# A minibinder against a bacterial metal-sensitive transcriptional regulator

The starting design is a 91-residue minibinder that lays its second and third helices against helices of a bacterial metal-sensitive transcriptional regulator.

Target sequence: MARAATICLPHVYLDPEVEKELQDRLSRIEGHVRGVRRMLTEQATCEDLLLQLAAIRSALTQVQARLLENHIETCVADAVRRGRGRKALDHLKSALAQVMKMQ

Starting binder: GIEPYQREADATISDGKRVLGQGRADPESVRILSQIGARFQSLLRRLIAKVDELREAGAPEDVQFAFQELIFKVSLAVARFLREFHELLRQ

Predicted starting complex, target first:
Amino acid sequence: MARAATICLPHVYLDPEVEKELQDRLSRIEGHVRGVRRMLTEQATCEDLLLQLAAIRSALTQVQARLLENHIETCVADAVRRGRGRKALDHLKSALAQVMKMQ
Amino acid sequence: GIEPYQREADATISDGKRVLGQGRADPESVRILSQIGARFQSLLRRLIAKVDELREAGAPEDVQFAFQELIFKVSLAVARFLREFHELLRQ
Repeated sequence: MARAATICLPHVYLDPEVEKELQDRLSRIEGHVRGVRRMLTEQATCEDLLLQLAAIRSALTQVQARLLENHIETCVADAVRRGRGRKALDHLKSALAQVMKMQ
Repeated sequence: GIEPYQREADATISDGKRVLGQGRADPESVRILSQIGARFQSLLRRLIAKVDELREAGAPEDVQFAFQELIFKVSLAVARFLREFHELLRQ
């Protein structure tokens, strides 16, 4: 049985309100990506395509930042209560690198 | 000690909130916000390296814990900063 590698909890814990927000954002990103695919066949300019891709990247960064915020709030609070701050930090390092690199 | 790192963290967080609070997405404001983002990245990398150094040196547990807490504070601030910054860019 594979051990969950997530920080503090085996699953991503999401408040229902946060999950709804993320699902809505991801749905809009799906539509945006489909729009860009259509632009490729409609002879859109390179400048227009690059602008749309930048907007999609920005929207994805917002999703990543929200997930990270939620994870820190739930993981750090739990880890501090249990005296496991070092383990939480070790797991958080990779997530931080990913979010900061996407800039 | 930890005090210079705490002051830098507080200053960077404060600058981010102030500039984001202006609500401007003109090129100069975006440049300033990007610089604040770079300040966050630099601070976080140095803090992580410091905690690793302290752990390898066997520093007292309370010293290590204080730096870990500061890293968590800065990490949360970075997440909120990035979310708000990219919200401004969407406009």

Binder helix 2 runs along target Arg86, Leu89, Asp90, Lys93 and Met100. Helix 3 crosses hydrophobic target residues such as Leu92 and Leu96, passes the acidic Glu69 and Glu73, and reaches the polar Ser58 and Gln62. All structures and binding effects described here come from a structure prediction model, not from laboratory measurement.

## Asp52→Glu

Binder Asp52, on helix 2, forms a salt bridge with target Lys93. What does a longer acid do here?

Computed binding goes down, and the mutant cannot be placed reliably on the target. The charge is unchanged, so side-chain length may matter.

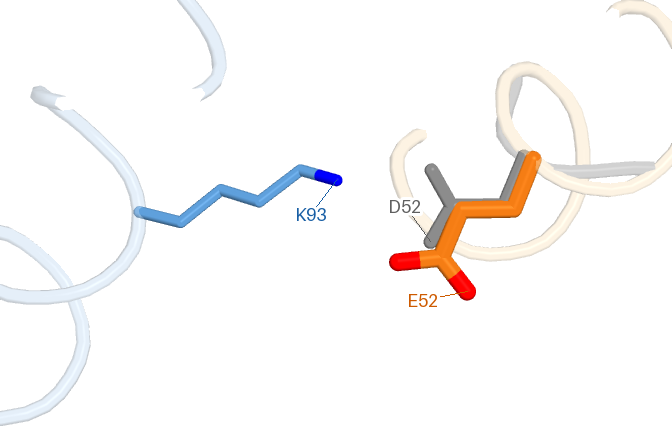
Asp52→Glu overlaid on the earlier pose near target Lys93, with the old side chain gray, the new one orange and the target's residues blue. Only one of the repeated predictions is pictured each time, with dashes for its possible hydrogen bonds; the discussion ignores those that don't recur across predictions.

## Ile71→Val

Binder Ile71, on helix 3, rests against target Leu89. Does trimming it to valine matter?

Predicted affinity is about the same, so the start remains the running best. The mutant's placement is uncertain, but the extra methyl group seems to contribute little.

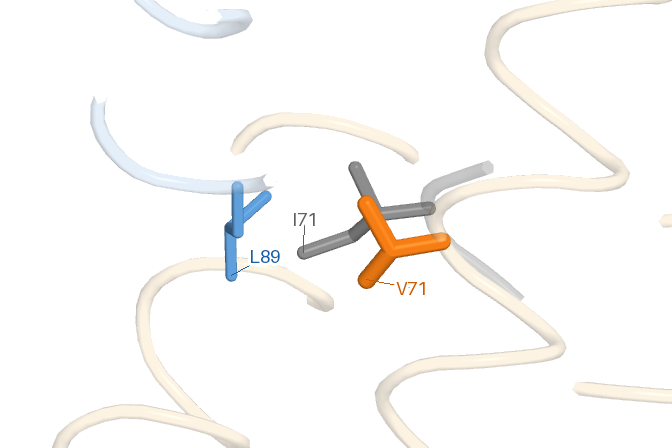
Ile71→Val beside target Leu89.

## His86→Asn

Binder His86, late in helix 3, hydrogen-bonds to target Ser58 and touches Thr61 and Gln62, while its backbone hydrogen-bonds to Gln62. How does asparagine compare?

The mutation is predicted to impair binding. Its contacts are unresolved, though asparagine may be too small to cover this patch as the ring does.

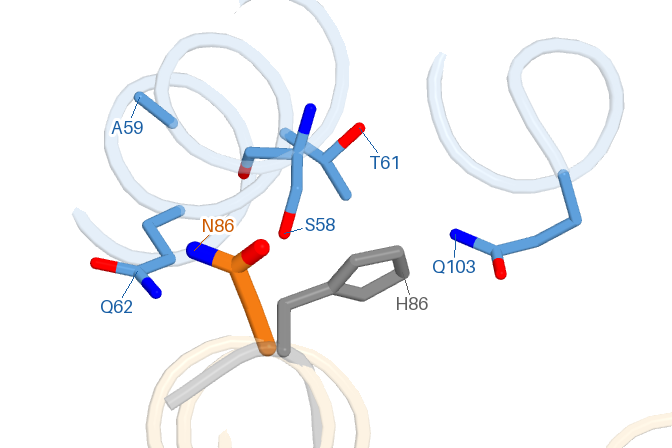
His86→Asn overlaid on the earlier pose, with target Ser58, Thr61 and Gln62.

## Glu87→Asp

Binder Glu87, on helix 3, only grazes target Arg25 and Gln62. What follows from shortening it to aspartate?

Predicted affinity falls, and no dependable arrangement emerges. A shorter acid may sit too far from the positive charge of target Arg25.

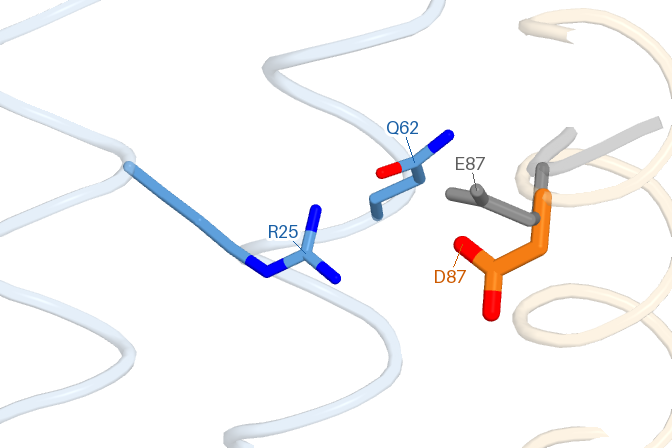
Glu87→Asp overlaid on the earlier pose, with target Arg25 and Gln62.

## Arg83→Ser

Binder Arg83, on helix 3, pairs with target Glu69 but also lies against the like-charged Arg66. How does serine fare?

It is expected to hurt, and the binder's position becomes unclear. The salt bridge is plausibly worth more than relief from the repulsion.

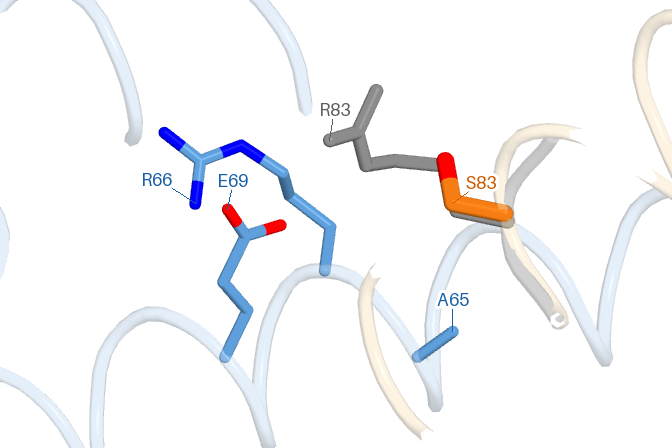
Arg83→Ser overlaid on the earlier pose, with target Arg66 and Glu69.

## Leu44→Phe

Binder Leu44, on helix 2, brushes target Leu96. What happens with the larger phenylalanine?

Computed binding goes down. With no trustworthy model of the complex, contacts cannot explain why.

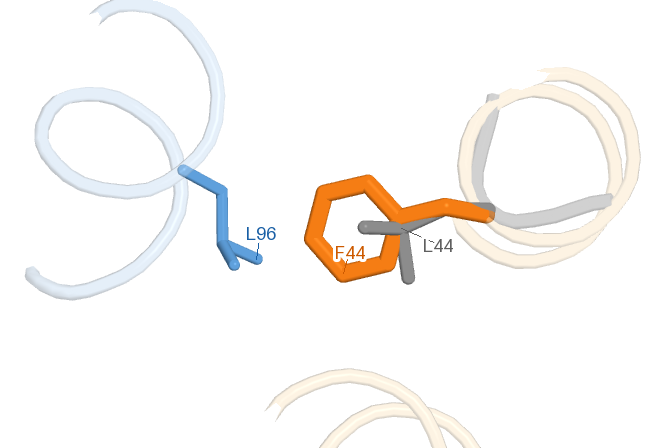
Leu44→Phe overlaid on the earlier pose, with target Leu96.

## Arg80→Asn

Binder Arg80, on helix 3, forms salt bridges with target Glu69 and Glu73. What is the effect of asparagine?

Predicted affinity falls. The new contacts are uncertain, but a short, neutral amide probably cannot complement this acidic patch.

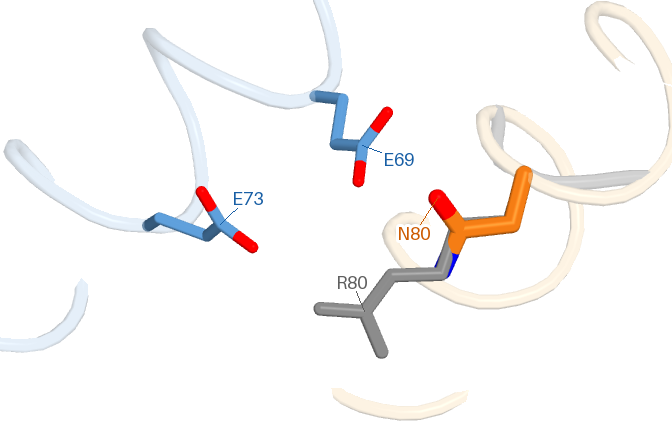
Arg80→Asn overlaid on the earlier pose, with target Glu69 and Glu73.

## His86→Glu

Binder His86 sits among target Ser58, Thr61 and Gln62. What if it becomes glutamate?

This is predicted to impair binding, leaving the start as the running best. The mutant has no well-defined placement; a flexible acid may suit this neutral patch less than a ring does.

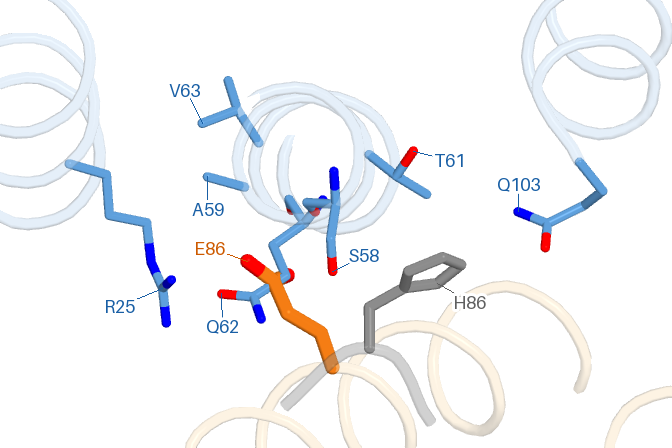
His86→Glu overlaid on the earlier pose, with target Ser58, Thr61 and Gln62.

## Arg90→Asn

Binder Arg90, at the end of helix 3, makes only glancing contact with target Gln62. What does asparagine change?

Computed binding goes up, and this mutant becomes the running best. Asn90 hydrogen-bonds to target Ser58, while binder Gln68 loses its hold on target Arg86. A compact amide seems to match this polar site better than a long cation.

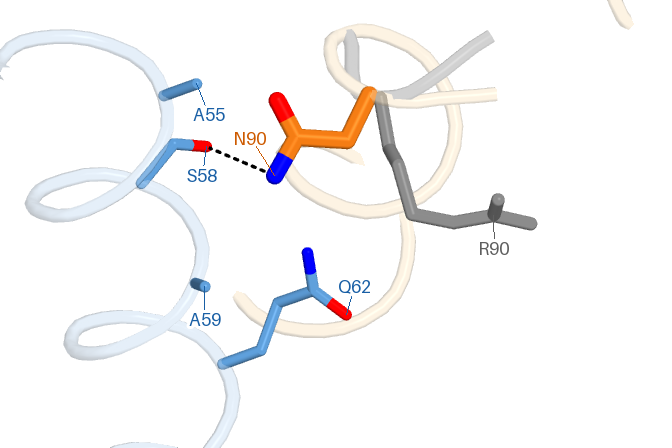
Arg90→Asn with target Ala55, Ser58 and Gln62.

## Val78→Tyr

Binder Val78, midway along helix 3, touches target Met100. How does tyrosine do in its place?

Predicted affinity rises sharply, and the mutation joins Asn90 in the running best. Tyr78 contacts target Leu96 as well as Met100, suggesting that the ring covers this hydrophobic surface more fully. Elsewhere, binder Arg45 reaches target Met100, and binder Asn90 trades target Ser58 for Ala55, touching it and hydrogen-bonding to its backbone.

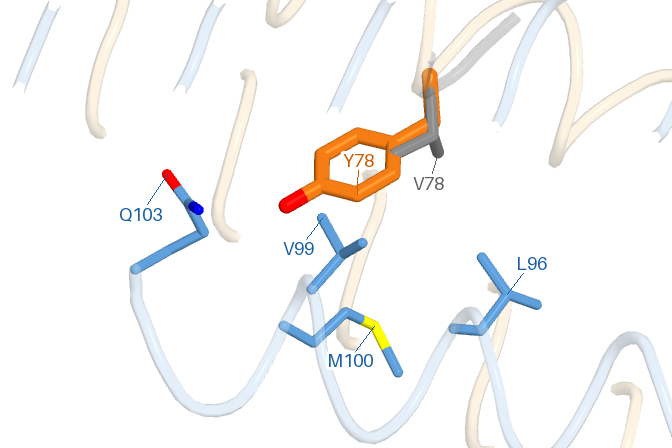
Val78→Tyr with target Leu96, Val99 and Met100.

## Phe72→Val

Binder Phe72, on helix 3, nestles among target Val76, Val80, Ala88, Leu89 and Leu92. What comes of exchanging it for valine?

The mutation is predicted to improve binding and is carried forward. Val72 touches target Ala77 and Val80, while binder Arg45 and Ile71 lose contact with target Met100 and Leu89, respectively. The reduced contact does not explain the gain, though a smaller side chain might let the helices settle together more easily.

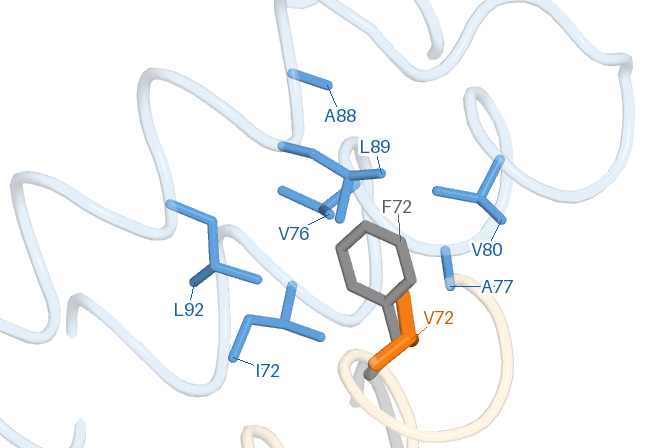
Phe72→Val with target Val76, Ala77, Val80, Leu89 and Leu92.

## Ser75→Ala

Binder Ser75, on helix 3, lies against target Leu92 and Leu96. Does removing its hydroxyl make a difference?

Computed binding is essentially unchanged, and the running best keeps serine. Alanine meets the same leucines, so the hydroxyl appears dispensable.

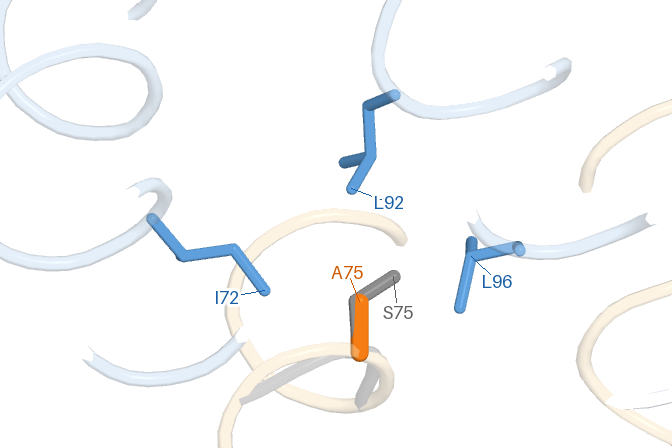
Ser75→Ala with target Ile72, Leu92 and Leu96.

## Ala79→Ile

Binder Ala79, on helix 3, contacts target Leu68 and Glu69. What does isoleucine do there?

It is expected to hurt binding greatly. Ile79 adds contact with target Ala65, binder Arg45 reaches target Met100, and binder Arg83 pairs with target Glu21. However, binder Leu82 leaves target Thr61 and Ala65, and the backbone of binder His86 loses its hydrogen bond to target Gln62. The branched side chain may wedge the end of helix 3 away.

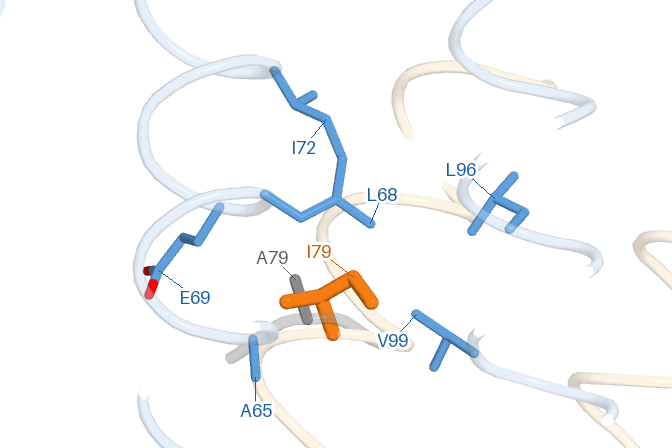
Ala79→Ile with target Ala65, Leu68 and Glu69.

## Ser75→Met

Binder Ser75 faces target Leu92 and Leu96. How does a long, hydrophobic methionine compare?

Predicted affinity falls. Met75 additionally reaches target Ala95, and helix 2 gains some packing, but the salt bridge from binder Arg55 to target Asp90 disappears. Binder Gln68 and Leu76 also part from target Leu89 and Ile72, respectively. Since alanine is tolerated, bulk is the likely problem.

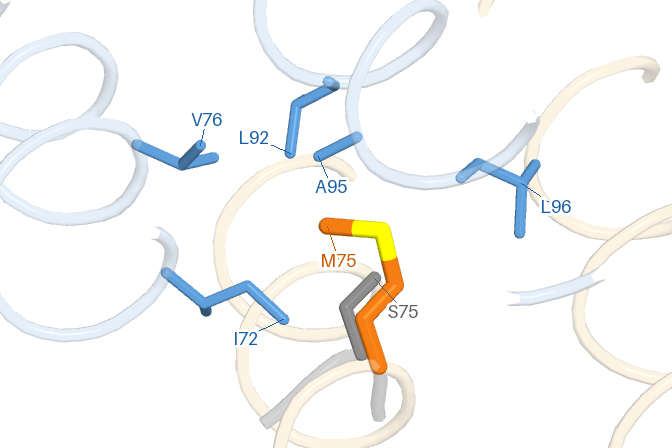
Ser75→Met with target Leu92, Ala95 and Leu96.

## His86→Glu in a different background

With Val72, Tyr78 and Asn90 in the binder, its His86 still engages target Ser58, Thr61 and Gln62. What does glutamate do now?

Computed binding goes down steeply. Glu86 touches the same residues and hydrogen-bonds to target Ser58, but its backbone bond to Gln62 is gone. Binder Arg45 gains target Met100, whereas binder Leu82 loses target Thr61 and Ala65, and binder Arg55 loses target Asp90. As asparagine also falls short, histidine's shape probably matters beyond its hydrogen bonding.

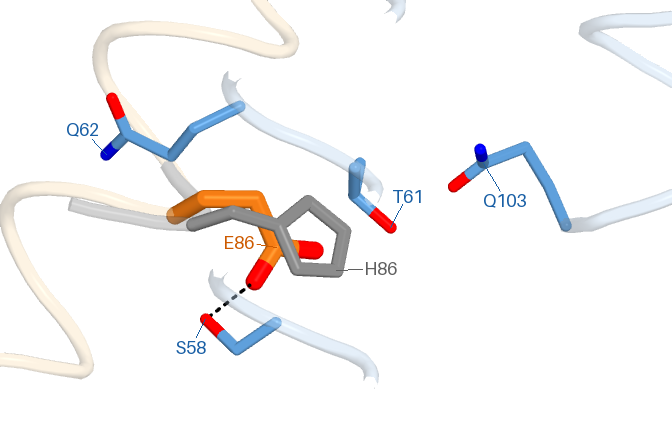
His86→Glu with target Ser58, Thr61, Gln62 and Gln103.

## Arg45→Tyr

Binder Arg45, on helix 2, skims target Met100. What does tyrosine bring?

Predicted affinity holds roughly steady, and arginine stays. Tyr45 does rest on target Met100, but that contact apparently adds little.

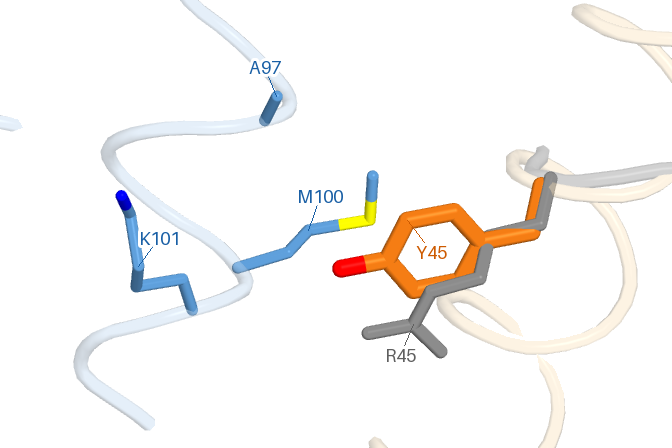
Arg45→Tyr with target Ala97, Met100 and Lys101.

## What this target wants from a binder

The best design overall carries Phe72→Val/Val78→Tyr/Arg90→Asn and is predicted to bind far better than the start.

Final binder: GIEPYQREADATISDGKRVLGQGRADPESVRILSQIGARFQSLLRRLIAKVDELREAGAPEDVQFAFQELIVKVSLAYARFLREFHELLNQ

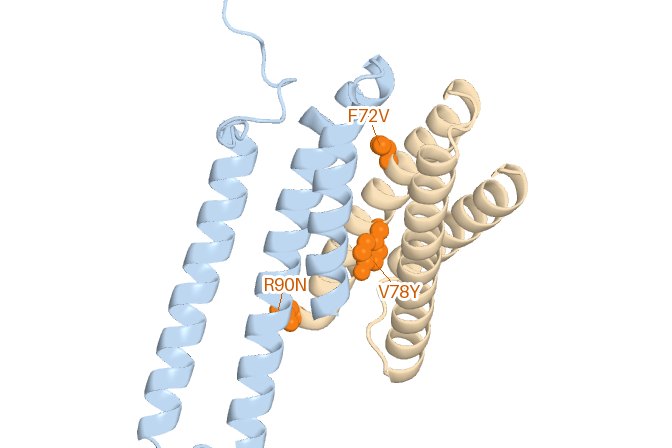
The final complex, with the target pale blue, the binder pale orange and the side chains that differ from the start as orange spheres.

The predictions favor an interface carried mainly by binder helix 3. Against the target's hydrophobic surface, they prefer a large aromatic at binder position 78, beside target Met100, but a compact valine at 72, beside target Ala77 and Val80. Binder positions 75 and 79 do best when small.

Around that core, they favor matched charges: binder Arg80 and Arg83 at the acidic patch around target Glu69, binder Asp52 at target Lys93, and binder Glu87 at target Arg25. At the polar end, they prefer histidine at binder position 86 and asparagine at 90, hydrogen-bonding to target Ser58 and the Ala55 backbone, respectively.

The predictions argue against adding bulk at binder positions 44, 75 or 79, removing the arginines at 80 or 83, changing the length of the acids at 52 or 87, and replacing His86 with asparagine or glutamate. A side chain that touches more of the target can still lower computed binding, so each mutation is best judged across the whole interface.